Q: The target is a HEPN domain-containing protein from Actinomycetes.

Target sequence: MVLHVGAHALRRRRMQLRDSAGRVAEGGDAVTSCLLLFYAAECALKERVLIRKGLRDTSLLEPTHDLWKLAKDLGLPRRLGAALRGMQNCRTAGQPAVNVAIADLHQAWRYGVKLHVEDEKRARDLLDELITWCEQD

Starting minibinder: SDAEEALARLQVDFRREFVELGSVDDELRAAGVSPAAVKAEIDRRARAILREIRREARRIGTPEARAFAEEAKEELEDIFGLDLS

Modelled complex:
């Protein structure tokens, strides 16, 4: 069974996830915080898609975790679009470092894989910017 | 390896320049510059970025660096609506 949700539910969930990401980060679990923030951004983008297309719920949306696919037609500022498109080459923290594509970031974080410090900051800042942009309409 | 480090630095440099170019595009549009003039300026800057990326990729000389240069071209084209062939 696939659940379908409306824009109001997505907005509420985005707020819950972002708040939880903040608390988890304060507790020192950066990987879990990034995962929650990723899902908050996904909800924010889906909410904007529903609103822009006048859709009642997610039933007509392709199920995807690729934030670029969700965002590409939303009219993002060019800077933000470039930042999102450029996330394709985040590196893991381990030795040897491995590149993780944006479509796989949520999966990497789900299994506790840490990114290189600079790439984690870049990804986190981008996710926060996407959510903030979605909130401003 | 030295080649892997060089490629990693190139990728970081490109990501910075790619995002900065997005900011230039946004600022020109906000300042009221005509769409045609914005596109011409962004095209000029994107070609300069790609030329440098290709130069560095040739210096590194690996298949991975060559693939990255092609990827960078595609990203610039996709975001900015350009034809950089």
């Amino acid at each position: 069974m696939v659940l379908h949700v409306g824009a109001h539910a997505l907005r509420r969930r985005r707020m819950q996830l972002r708040d939880s990401a903040g608390r988890v980060a304060e507790g020192g679990d950066a990987v879990t915080s990034c995962l929650l923030l990723f899902y908050a951004a996904e909800c924010a983008l889906k909410e904007r898609v529903l609103i822009r297309k006048g859709l009642r719920d997610t039933s007509l949306l392709e199920p995807t975790h690729d934030l670029w696919k969700l965002a590409k037609d939303l009219g993002l500022p060019r800077r933000l679009g470039a930042a999102l498109r450029g996330m394709q080459n985040c590196r893991t923290a381990g030795q040897p470092a491995v590149n993780v594509a944006i479509a796989d970031l949520h999966q990497a974080w789900r299994y506790g894989v840490k990114l290189h410090v600079e790439d984690e900051k870049r990804a986190r800042d981008l996710l926060d910017e996407l959510i903030t942009w979605c909130e401003q309409d | 390896s030295d080649a892997e480090e060089a490629l990693a630095r190139l990728q970081v440099d490109f990501r910075r320049e790619f995002v900065e170019l997005g900011s230039v595009d946004d600022e020109l549009r906000a300042a009221g510059v005509s769409p045609a003039a914005v596109k011409a300026e962004i095209d000029r800057r994107a070609r300069a970025i790609l030329r440098e990326i290709r130069r560095e990729a040739r210096r590194i000389g690996t298949p991975e660096a060559r693939a990255f240069a092609e990827e960078a071209k595609e990203e610039l084209e996709d975001i900015f609506g350009l034809d950089l062939s």

A: All structures and binding changes here are computed rather than measured, and reflect how a structure prediction rates each variant's interface.

Q: The first trial is G22→E in the binder's first helix, where the glycine only grazes target R78 and R79. Is the mutation predicted to benefit binding?

A: No, it is predicted to be highly detrimental. The variant has no reliable placement on the target. Glycine probably lets this helix approach the target closely, leaving too little room for a glutamate side chain.

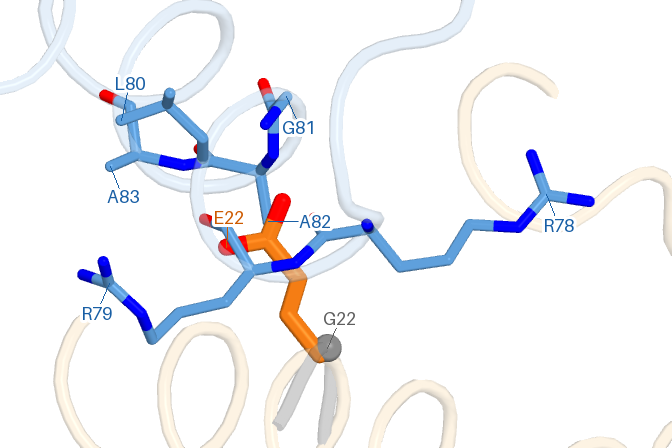
G22→E laid onto the earlier pose near target R78, R79 and A82, with the old residue gray, the new one orange and the target's residues blue. These views use one predicted model apiece and draw its polar contacts as dashes; the text goes by what most predictions agree on, which may be fewer bonds.

Q: Binder R15, also in helix 1, rests against target R122 despite their shared positive charge. Does the R15→D variant retain less predicted affinity than the incumbent, the best design so far?

A: Yes, it is predicted to retain far less, and its position on the target becomes uncertain. Opposite charges might seem a better match, but aspartate is much shorter and may lose the packing that arginine's long side chain supplies.

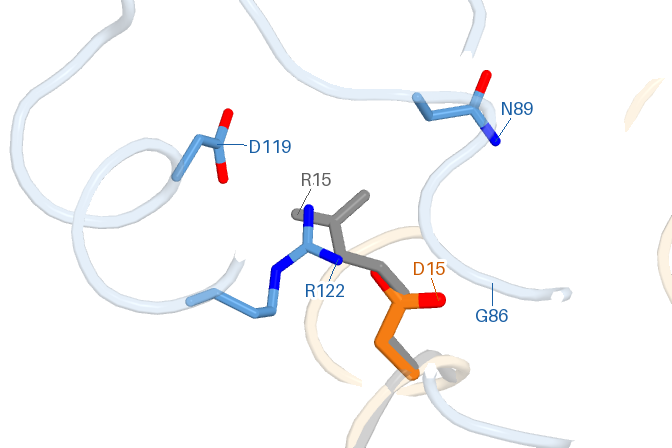
R15→D laid onto the earlier pose, with target G86, N89, D119 and R122.

Q: Binder D25 in helix 1 lies against target R78 and forms a salt bridge with it. Is the D25→E version expected to be a better binder than the incumbent?

A: No, it is expected to be a poorer one. Glutamate keeps both the packing and the salt bridge, but binder I79 loses contact with target G81. The extra methylene may shift how the binder sits.

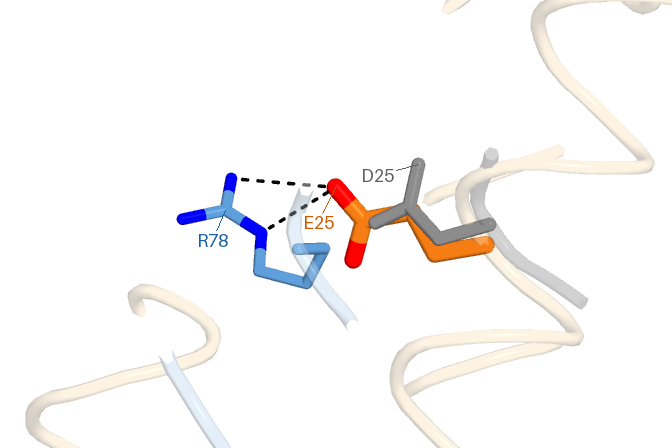
D25→E beside target R78.

Q: Binder F18 in helix 1 covers target A82, R85 and G86. Does F18→Y impair modelled binding?

A: Yes, modelled binding is severely impaired. Of those partners, the tyrosine keeps only A82. Its hydroxyl adds length and polarity, which may be hard to accommodate where the ring lies close to the target helix.

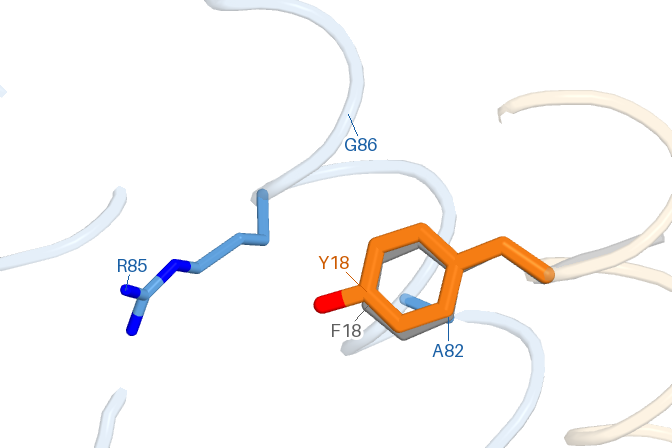
F18→Y with target A82, R85 and G86.

Q: G22→W puts tryptophan in place of the binder glycine that skims target R78 and R79. Can it be regarded as beneficial in the predictions?

A: No, it is strongly detrimental to predicted binding. No dependable bound arrangement emerges. Tryptophan can bury a lot of surface when a pocket is available, but here it probably collides with the target.

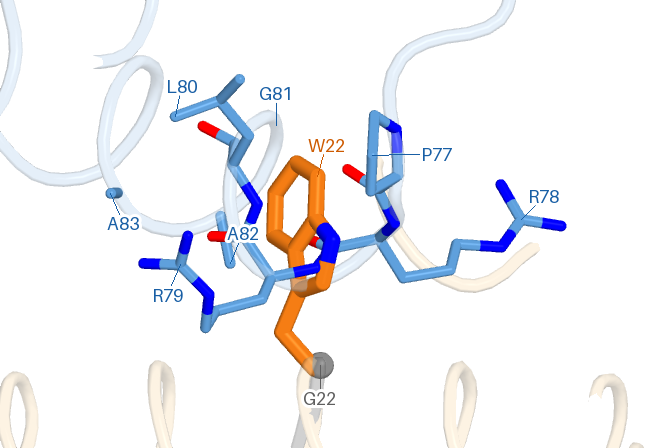
G22→W laid onto the earlier pose, with target P77 through A83.

Q: G22→Q gives that same binder position, next to target R78 and R79, a flexible, neutral side chain. Does this variant retain less computed affinity than the incumbent?

A: Yes, its computed affinity is far lower, again without a trustworthy pose. Acidic, aromatic and neutral polar replacements all fare badly, which suggests that the limit here is space rather than charge.

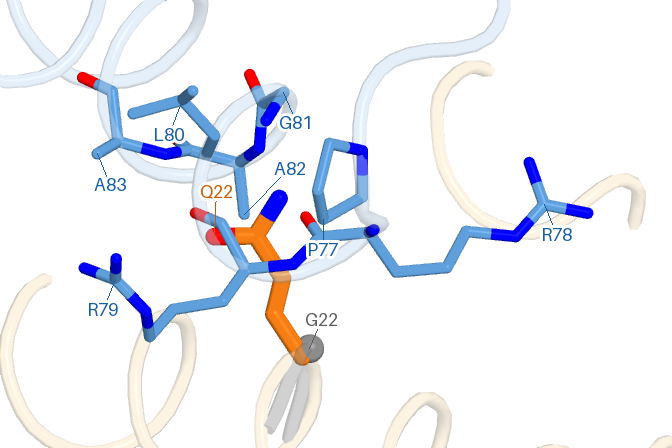
G22→Q laid onto the earlier pose, with target P77 through A83.

Q: Binder Q11 in helix 1 just brushes target N89. Is the Q11→N version predicted to be a better binder?

A: No, the two are predicted to be on par, so the starting design is still the incumbent. Asparagine brushes target N89 too, and shortening so peripheral a side chain probably changes little.

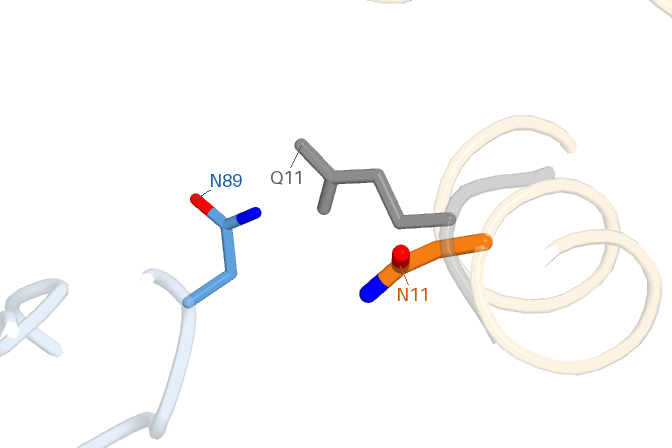
Q11→N beside target N89.

Q: Binder E71 in helix 3 has no consistent contact with the target. Is E71→Q expected to impair binding?

A: No, it improves predicted binding and is carried forward in the new incumbent. Q71 lightly touches target Q88, and nearby binder E75 gains a salt bridge with target R85. Removing a negative charge one helical turn away may free E75 to pair with that arginine.

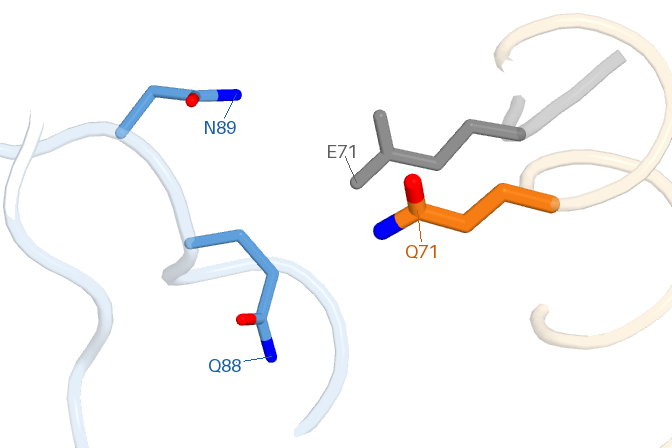
E71→Q with target Q88 and N89.

Q: With Q71 in place, the next trial is F18→Y, at the binder ring that lies on target A82, R85 and G86. Is it beneficial for modelled engagement of the target?

A: No, the modelled effect is highly detrimental. This time tyrosine keeps the ring's contacts, but the salt bridge from binder E75 to target R85 disappears. Both tyrosine trials disturb an interaction with R85, so the hydroxyl may fit poorly near that residue.

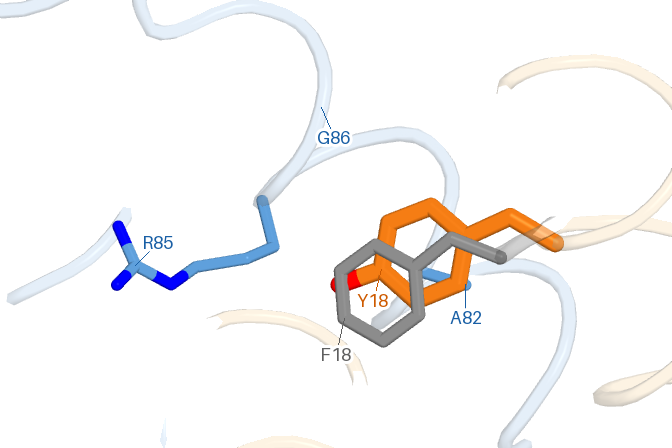
F18→Y in the Q71 design, with target A82, R85 and G86.

Q: Binder S23 in helix 1 sits against target R79. Does the S23→R variant retain less predicted affinity than the incumbent?

A: No, it is predicted to hold more, and R23 joins Q71 in the incumbent. The arginine also lies against target R79, bringing like charges close. Its long side chain may pack well enough to offset the repulsion, though no new partner appears to explain the gain.

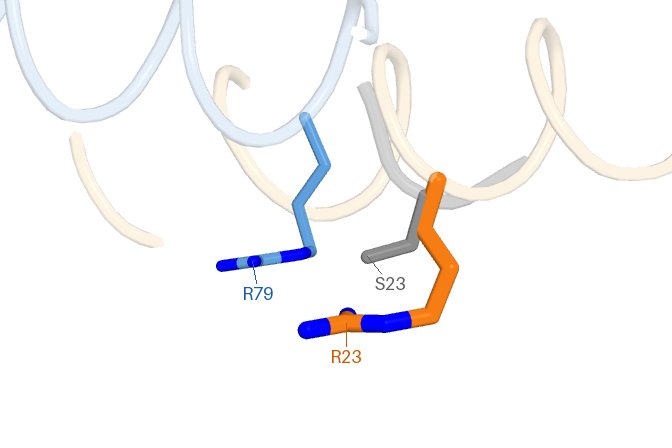
S23→R beside target R79.

Q: F18→M replaces the binder's ring over target A82, R85 and G86 with a flexible hydrophobic chain. Is this version expected to be a better binder?

A: No, it is expected to be a far poorer one. Methionine keeps only target R85, and binder I79 loses target G81. Hydrophobicity alone seems insufficient, and a flat ring probably suits the shallow surface that alanine and glycine leave on the target helix.

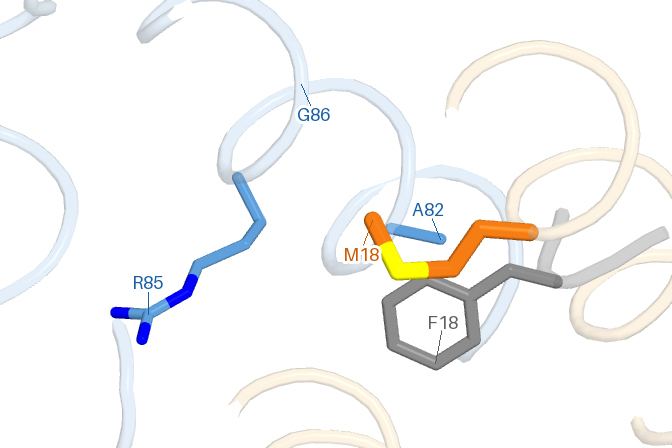
F18→M with target A82, R85 and G86.

Q: R23→E reverses the charge of the binder residue lying along target R79. Does it impair computed binding?

A: Yes, computed binding is impaired. Glutamate still contacts target R79 but forms no salt bridge with it. Neighboring opposite charges do not necessarily pair, and the shorter side chain may pack less well.

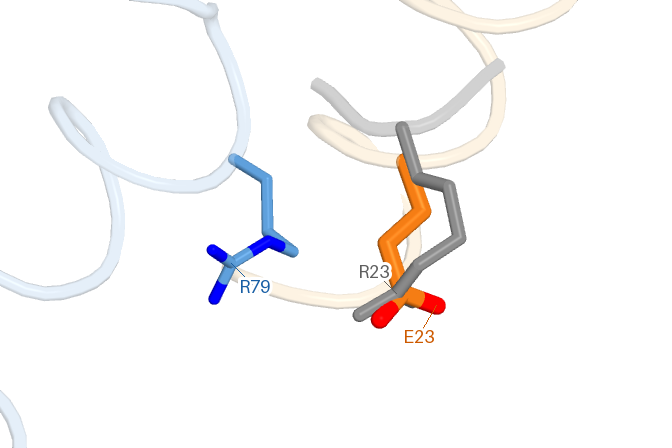
R23→E beside target R79.

Q: R23→W swaps that same binder arginine, against target R79, for a large aromatic. Can it be regarded as beneficial in the predictions?

A: No, it is very detrimental to predicted binding, and the binder cannot be placed with any certainty. Tryptophan can stack against arginine in other settings, but its rigid bulk probably does not fit here.

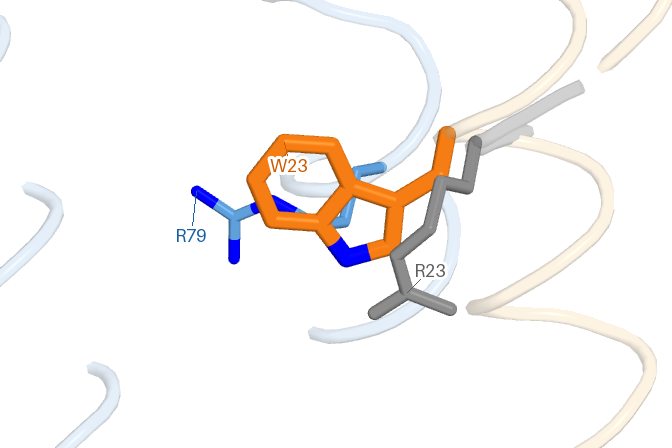
R23→W laid onto the earlier pose, beside target R79.

Q: Binder R29 in helix 1 holds its positive charge near target R78. Does the R29→V variant retain less modelled affinity than the incumbent?

A: Yes, its modelled affinity is lower. Valine removes the like-charge pairing and makes no lasting target contact. The contacts do not explain the loss well, though a β-branched residue may make the helix less stable.

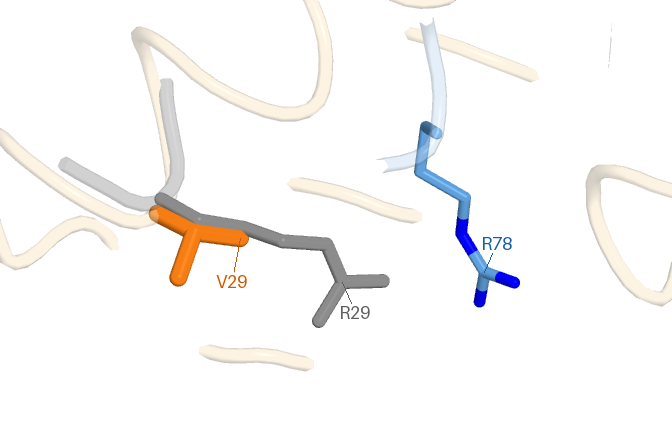
R29→V with target R78.

Q: In the incumbent, binder Q11 makes glancing contact with target Q88. Is the Q11→L version predicted to be a better binder?

A: No, they are predicted to be on par, and Q11 stays. Leucine makes the same faint contact, so this position probably lies too near the rim for polarity to matter much.

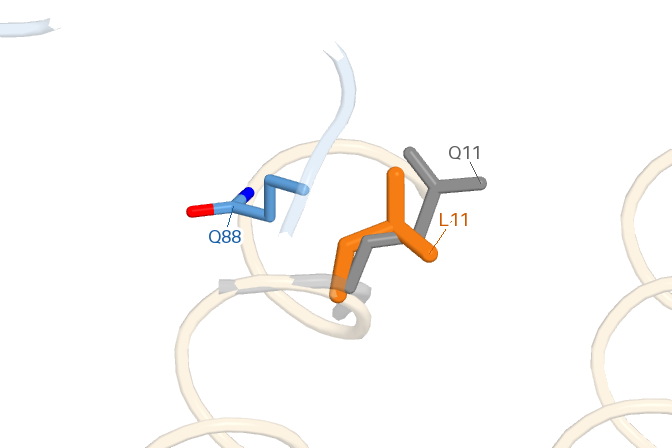
Q11→L beside target Q88.

Q: R23→K keeps a positive charge where the binder meets target R79. Is it expected to impair binding?

A: No, predicted binding is left about intact, and the incumbent keeps R23. Lysine also rests on target R79, without the close approach of like charges. Taken with serine, glutamate and tryptophan, this suggests a preference for a long, flexible, basic side chain.

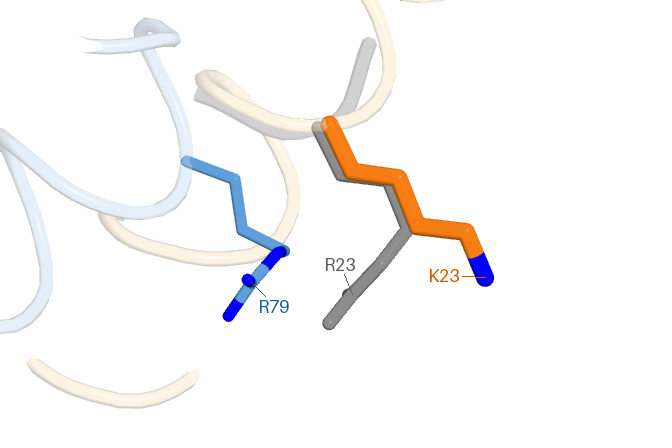
R23→K beside target R79.

Q: Binder I79 in helix 3 nestles against target W68, G81, A82 and R85, with a backbone hydrogen bond to target R78. Is I79→V predicted to benefit engagement of the target?

A: Yes, it is predicted to be beneficial, and V79 enters the incumbent. Valine keeps all those interactions, while binder F18 no longer rests on target R85. Being one carbon smaller may let valine settle more comfortably, but the contacts alone do not account for the gain.

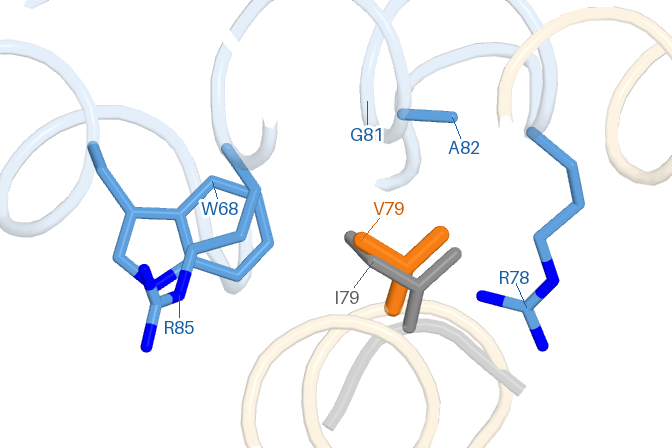
I79→V with target W68, R78, G81, A82 and R85.

Q: Which design ranks best overall?

A: The one carrying E71→Q, S23→R and I79→V. It is predicted to bind far better than the starting design, with a confidently modelled interface.

Its sequence is: SDAEEALARLQVDFRREFVELGRVDDELRAAGVSPAAVKAEIDRRARAILREIRREARRIGTPEARAFAEQAKEELEDVFGLDLS

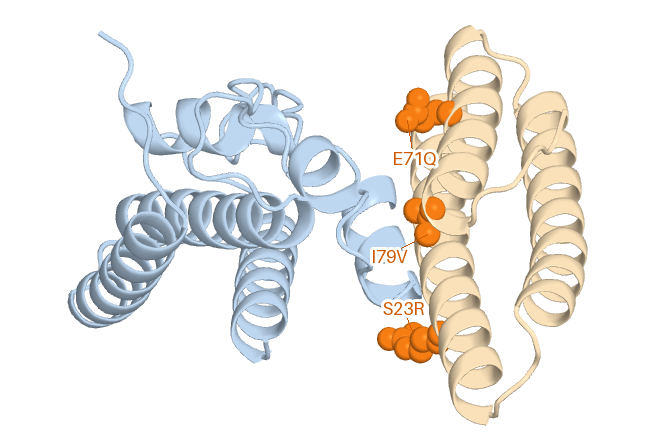
The whole final complex, with the target pale blue, the binder pale orange and the side chains from S23→R, E71→Q and I79→V as orange spheres.

Q: What does this target want from a binder?

A: The predictions favor a close nonpolar fit over target G81, A82, A83 and G86, with acidic partners for the arginines around that patch. Binder F18, V19 and V79 supply the fit, and binder F80 lies against target R78. Phenylalanine is strongly preferred to tyrosine or methionine at binder position 18, and valine to isoleucine at 79. Glycine at 22 is favored over every replacement tried, probably because there is so little room.

Among the polar contacts, binder D25 pairs with target R78 and does better than the longer glutamate. Binder D26 hydrogen bonds to the backbone of target R78 and R79, while binder E75 and D78 pair with target R85, with E75 apparently helped by a neutral glutamine at 71. The roles of binder V19, D26, E75, D78 and F80 rest on modelled contacts alone, since no trial changes them.

The predictions also favor arginine at binder positions 15 and 29, and arginine or lysine at 23, although each sits near a target arginine. Binder position 11 tolerates both replacements tried. The things to avoid are added bulk at 22, a large rigid ring at 23, and acidic residues at 15 or 23 chosen only because the target is positive nearby.